# A minibinder against an intradiol dioxygenase domain protein from Veronia

The target was an intradiol ring-cleavage dioxygenases domain-containing protein from Veronia: MKRRIFLGALGVMSLPVIWASTRKSLTPQQAEGPFYPSGNIPENSNLILNNENIMGEEMQLTGAVSDTFGRPLSNARVEIWQCDAQGIYNHQRQPGNEQFDPSFSGAGSCLTDDSGKFRFDTIYPYPYPGRPPHIHVKIWSQGKERLTTQLYLPVKSVEHFDTKPRLRLSVEKIDEKRWTSRFDFVV

The starting design was a 69-residue minibinder: QSKVERLRELFEKFENGEGFEEFLEFFRENFPNFPPFQKPYTSEEDRKDFFDFLQFIMEDFEQFFLAQQ

Predicted structure:
């Protein structure tokens, strides 16, 4: 017995599913605040001037800078500024600035590498009154400001509500006095 | 009068050039252990810097005081 199977082949054209999220979202902007350094921020990514006398807990901050297509921004300038472990900024307009920790620089900058990566040695900032702990950031590329924002840390001992999840630092405690943190910027 | 309403009243007064000492005492009472608020602020420059700073973070203070109600 011969069985003839007739295959009516309609070519099924499967269109690829196009992901609407092939671009990364830009890192949200935040206000600069009143304490952006009025002079030059030195190209020094180590904000801890004296490890033995520094107030607070040490924190390494790492990450990368890329565009919305995931391409790294090399040679971009990343600037940070933050309060010390007392909540005091190193700025002449900060009320009570004469009490600023002399072992801490309060601001620093570095250039991203060929992979768009940056690193800072800093401290875990004290929560300023009425605010969660945070670090200010400004990013420059080819002489143009690309981003001004703030990064938020988890509360250690005081209840603060994190209302900006896209600006949250990823943090990990290494030991009793040291942390690592990470944030990847999209500009 | 709630703390948020009092804070707003004090900001309006100081914007009109009045009541700095009352404004400073509000923050000293609410944050007694924050050393920058214990400074006497006797110069006009220091008073303006104090006001400009607090004006910048006014929304954060409002949210903080609302969360305490």
């Amino acid at each position: 017995m011969k069985r003839r199977i007739f295959l009516g082949a309609l070519g099924v054209m499967s269109l690829p599913v196009i992901w609407a999220s092939t671009r990364k979202s830009l890192t949200p902007q935040q206000a600069e605040g009143p304490f952006y350094p009025s002079g030059n921020i030195p190209e020094n990514s180590n904000l801890i001037l004296n490890n033995e006398n520094i107030m607070g807990e040490e924190m390494q901050l790492t990450g990368a800078v890329s565009d919305t297509f995931g391409r790294p921004l090399s040679n971009a300038r990343v600037e940070i500024w933050q309060c010390d472990a007392q909540g005091i900024y190193n700025h002449q307009r900060q009320p009570g600035n004469e009490q600023f920790d002399p072992s801490f620089s309060g601001a620093g900058s570095c250039l991203t590498d060929d992979s768009g990566k940056f690193r800072f040695d800093t401290i875990y900032p004290y929560p300023y009154p009425g605010r969660p702990p945070h670090i200010h950031v400004k990013i420059w590329s080819q002489g143009k400001e690309r981003l001004t924002t703030q990064l938020y840390l988890p509360v250690k001992s005081v209840e603060h509500f994190d209302t900006k999840p896209r600006l949250r630092l990823s943090v990990e405690k290494i030991d009793e006095k040291r942390w690592t943190s990470r944030f990847d910027f999209v500009v | 009068q709630s703390k948020v309403e009092r804070l707003r009243e004090l900001f309006e007064k100081f914007e009109n050039g009045e009541g700095f000492e009352e404004f400073l005492e509000f923050f000293r009472e609410n944050f007694p252990n924050f050393p920058p608020f214990q400074k006497p602020y006797t110069s006009e420059e220091d008073r303006k810097d104090f006001f400009d700073f607090l004006q910048f973070i006014m929304e954060d203070f409002e949210q903080f005081f609302l969360a305490q109600q």

The site lay mostly on target loops, around P34 and F35, from Q86 to G96, and from Y128 to R131. It offered proline and aromatic rings, glycines that leave the backbone accessible, and charged side chains such as R93 and R131. The binder met it with helix 3 and the preceding loop, largely through phenylalanines.

All structures here were computed rather than measured, so read every effect on binding as a prediction. Each design was built on the best one so far, the baseline, and compared with it.

## Helix 3 and the neighbouring loop

The first design, F56Q/F61W, was predicted to be harmless. Binder F56 had rested on target G33 and P34, whereas the glutamine only grazed target A31, R131 and Q150. Binder F61 had covered target P129 and G130; the tryptophan stayed on G130 and hydrogen-bonded to the P129 backbone, as an indole can and a phenyl ring cannot. The pose shifted, and gains and losses may have cancelled. The starting design remained the baseline.

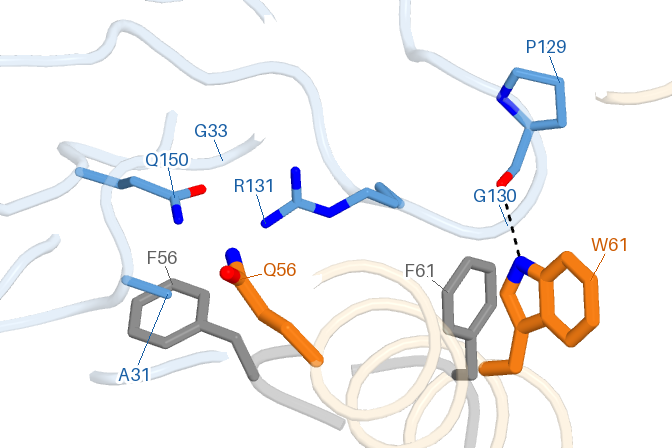
F56Q/F61W near target G33, P129, G130 and R131, with the old binder laid onto the new pose, old side chains gray, new ones orange and target residues blue. Only one of the repeated predictions is pictured each time, with dashes for its possible hydrogen bonds; the text follows the consensus of the predictions, so the two can differ.

Y41F/F61H was predicted to be harmful and was dropped. Binder Y41 had lain against target P95, and binder F61 against target P129 and G130. The variant could not be placed reliably on the target, so I could not separate the missing hydroxyl at 41 from the smaller, more polar ring at 61.

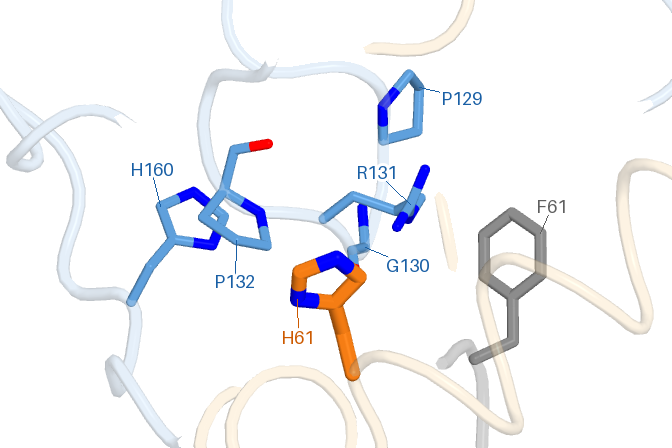
F61H, overlaid on the earlier pose, near target P129, G130 and R131.

For P36H/D49Y, the predicted effect was harmful. Binder P36 had sat against target I88 and P95, while binder D49 had no stable partner. No convincing pose emerged. Proline both restrains a loop and supplies a compact nonpolar surface, which histidine may have failed to replace, although the new tyrosine could also have interfered.

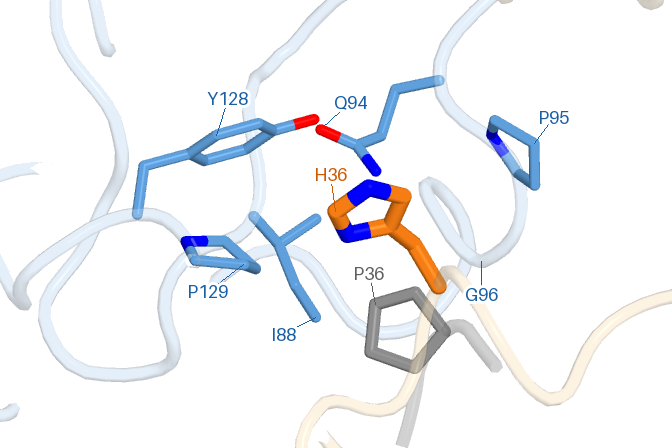
P36H beside target I88, Q94, P95 and G96.

Next came F23I/Y41E, predicted to be harmful, with an uncertain placement on the target. Binder F23, in helix 2, had made no lasting target contact, so any effect there was probably on the fold. At binder position 41, a charged carboxylate seemed a poor substitute for the ring that had covered target P95. The baseline stayed unchanged.

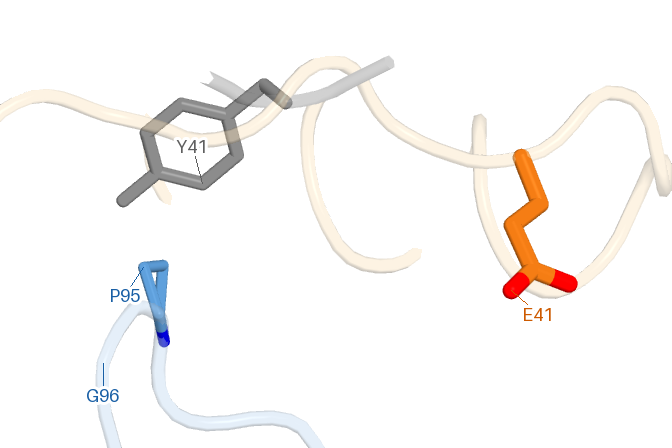
Y41E, superimposed on the earlier pose, with target P95 and G96.

## Around target G87 and Q94

F34Y/D49L was predicted to be very helpful. Binder F34 had packed against target G87, Y128 and P129. The tyrosine kept G87 and P129 and added hydrogen bonds to the target's G87 backbone and Q94, suggesting that its hydroxyl found partners at the edge of a nonpolar contact. Binder L49 settled against target R93 and P95, where the aspartate had held nothing steadily. Leucine suits both a proline ring and the aliphatic stem of an arginine.

Binder F56 also reached target R93, while binder D60 lost its salt bridge to target R131. Both mutations made plausible contributions, and neither was tested alone. This design became the baseline.

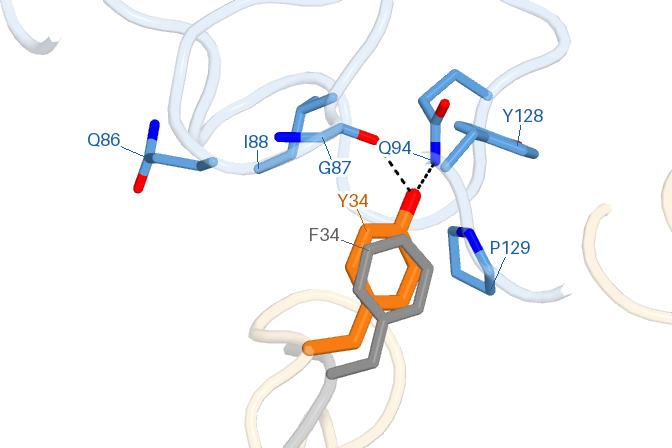
F34Y among target G87, Q94, Y128 and P129.

The combination Y34Q/F37H/F61L was predicted to be very harmful and was set aside. All the replaced binder rings had touched target P129, and binder Y34 had also supplied the hydrogen bonds to target G87 and Q94. With no dependable pose to inspect, I could only infer that too much aromatic surface had been removed at once.

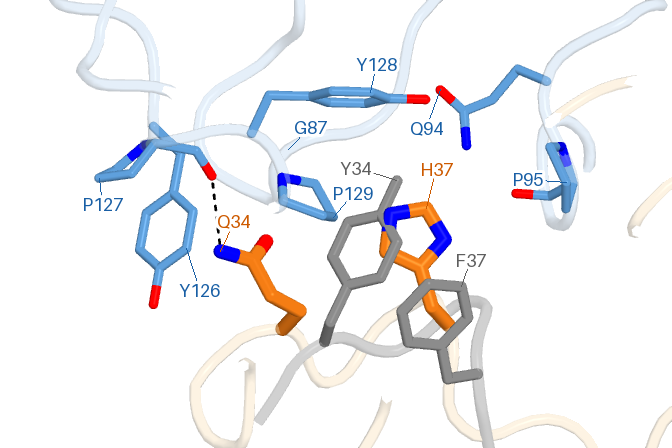
Y34Q/F37H with target G87, Q94, Y128 and P129.

## Along helix 3

Q55L/Q68L was predicted to be strongly harmful, and the baseline stood. Neither binder position held a steady target contact before or after. Yet the pose moved: binder I57 reached target Y128, but binder F50 left target P95 and binder F61 left target P129 and G130. Local contacts did not explain why the leucines should cause this.

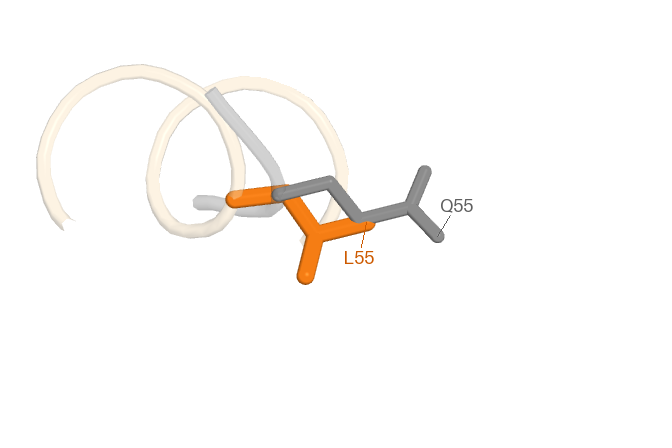
Q55L, with no target residue near enough to draw.

With E44P/F61Y/F64I, the prediction was again very harmful. Binder Y61 packed on target P129 and hydrogen-bonded to its backbone, but gave up the phenylalanine's contact with target G130. Binder I64 still covered G130, and position 44 made no stable target contact in either form. These modest changes hardly explained the result; proline or the β-branched isoleucine might have disturbed helix 3. Despite its new hydrogen bond, the design was discarded.

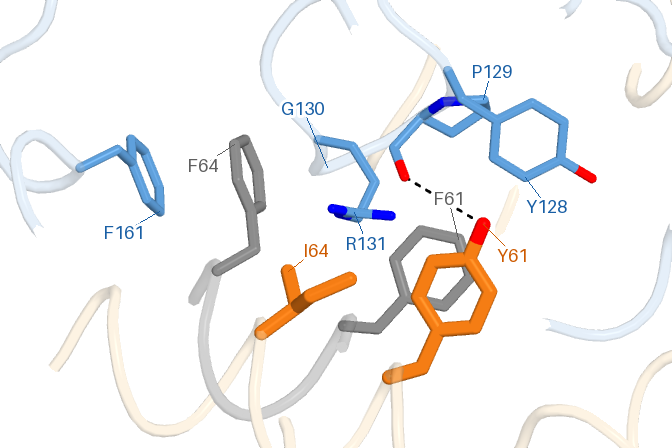
F61Y/F64I against target P129, G130 and R131.

K39R/F61L/F64M came out as harmless in the prediction. Binder R39 preserved the lysine's salt bridge to target E98 and added packing against it. Binder L61 kept target P129 but not G130, which binder M64 continued to cover. Elsewhere the binder's D60 regained its salt bridge with target R131, while its F50 slipped off target P95, among other small exchanges. Aliphatic side chains could apparently serve at 61 and 64, at least in this combination, but the baseline was retained.

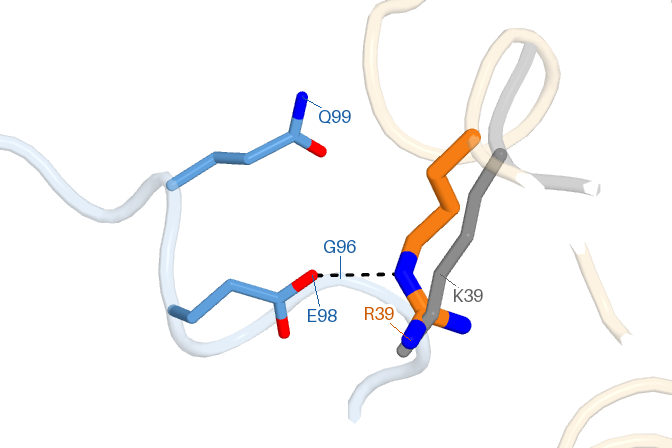
K39R beside target G96, E98 and Q99.

E25Q/I57L/Q68L was predicted to be harmless and did not replace the baseline. Binder I57 had only brushed target P34, whereas the leucine packed against target Y128. Binder positions 25 and 68 remained without steady partners. The salt bridge from binder D60 to target R131 appeared, and binder F50 lost target P95. Since Q68L was tolerated here, Q55L became the likelier suspect in the earlier pair, though it was never isolated.

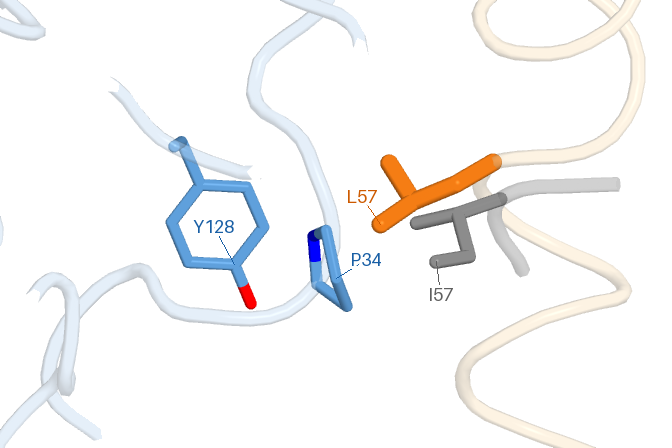
I57L with target P34 and Y128.

## The binder loop and its surroundings

A very harmful effect was predicted for F31Q/Y34K, which was not kept. Binder F31 had covered target P129 and G130, and binder Y34 had spanned target G87 and P129. The complex had no trustworthy pose. Glutamine and lysine can donate hydrogen bonds, but these flexible, polar side chains probably could not replace flat rings lying on proline and glycine.

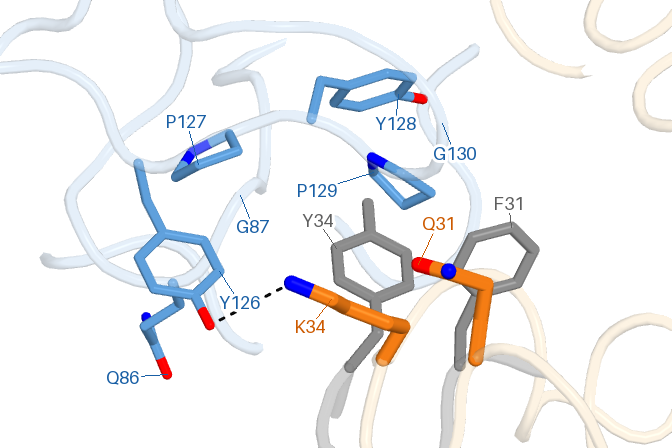
F31Q/Y34K near target G87, Y128, P129 and G130.

Y34W/P35A/F50Y was predicted to be very harmful. Binder W34 kept the hydrogen bond to the target G87 backbone and packed on target G87, Y128 and P129, but lost the bond to target Q94. Binder A35, like the proline, only skimmed the target. Binder Y50 stayed on target P95, while binder Y41 left it. The missing Q94 bond or a loop loosened by losing proline could have mattered, but the contacts did not settle it. The baseline held.

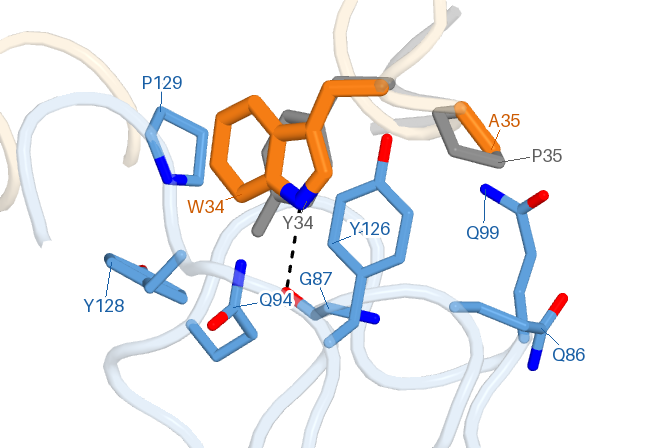
Y34W/P35A with target Q86, G87, Q94, Q99 and P129.

T42L/L54F/L66A was predicted to be helpful. None of these binder positions had a steady target contact before or after, so the effect was presumably indirect, perhaps through how helix 3 supported the loop. Binder Y34 and P35 now packed on target Q86, and binder P36 on target P95. In exchange, binder F37, Y41 and F53 lost target P129, P95 and Y128, respectively. The mutations were carried forward together as the new baseline.

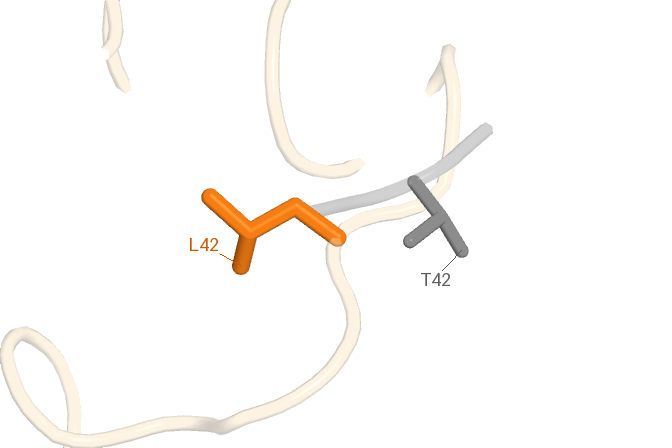
T42L, with no target residue within drawing distance.

F31E/Y34G/L49Q was predicted to be severely harmful and was left behind. It placed a charge where binder F31 had met target P129 and G130, removed the binder side chain that had bonded to target G87 and Q94, and made the binder's contact with target R93 and P95 polar. No reliable pose was found, consistent with weakening several parts of the interface together.

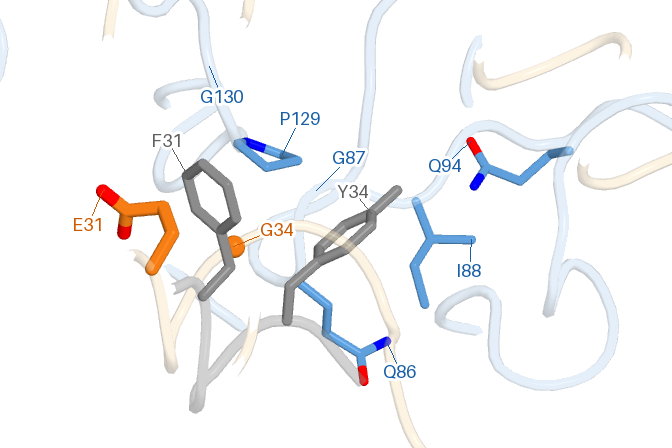
F31E/Y34G, laid over the earlier pose, near target G87, Q94, P129 and G130.

For P35H/P36L/F61I, the predicted outcome was very harmful, so the baseline remained. Binder P35 had rested on target Q86, binder P36 on target I88, P95 and G96, and binder F61 on target P129 and G130. The variant's placement was unresolved. Losing both prolines may have freed the loop that presented binder Y34, although I61 could not be excluded as a cause.

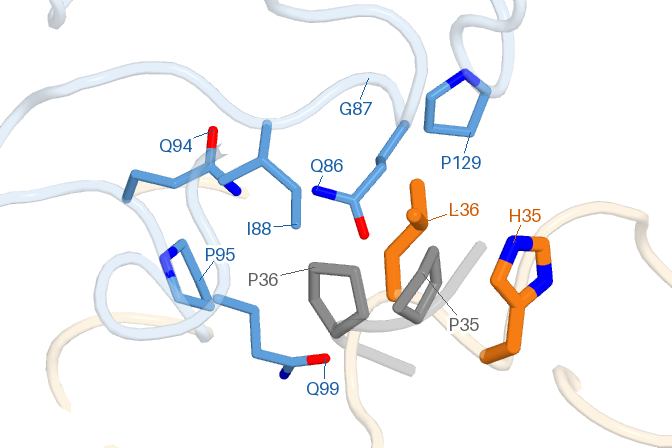
P35H/P36L, overlaid on the earlier pose, by target Q86, I88 and P95.

F31Y/P35I was predicted to be strongly harmful and was not adopted. Here too the pose was uncertain. The added hydroxyl may have lacked a partner where binder F31 had met target P129 and G130, or isoleucine may have distorted the loop where binder P35 had met target Q86.

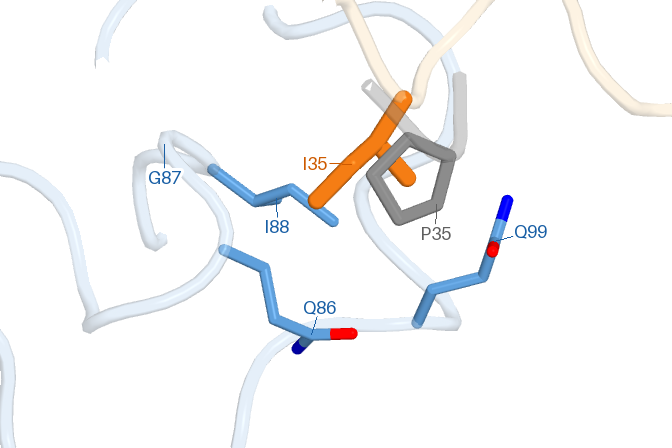
P35I, superimposed on the earlier pose, near target Q86, G87, I88 and Q99.

## The whole interface

The best design carried F34Y/T42L/D49L/L54F/L66A. It had a confidently modelled interface and was predicted to be a large improvement on the start.

Its sequence was: QSKVERLRELFEKFENGEGFEEFLEFFRENFPNYPPFQKPYLSEEDRKLFFDFFQFIMEDFEQFFAAQQ

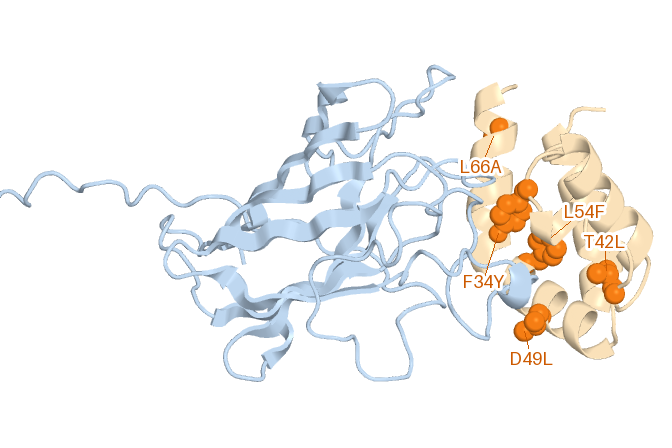
The final complex, with the target pale blue, the binder pale orange and side chains that differ from the start as orange spheres.

## What the target wants from a binder

The predictions favored nonpolar cover over the target's prolines and glycines, with polar partners at the edges. In the binder loop, that meant F31 on target P129 and G130, tyrosine at 34 to pack while bonding to target G87 and Q94, and prolines at 35 and 36 against target Q86, I88 and P95. Lysine or arginine at binder position 39 paired with target E98.

On binder helix 3, the favored arrangement put L49, F50 and F53 around target P95, F56 on target P34, and D60 against target R131. Large hydrophobic side chains at binder positions 61 and 64 covered target P129 and G130, with some latitude in their identity.

The predictions disfavored designs that replaced binder F31 or either of P35 and P36, or that put a nonaromatic residue or tryptophan at 34. Every mutation came in company, so these preferences remain inferences. An extra hydrogen bond did not guarantee a better design, and mutations away from the contact surface moved the prediction in both directions.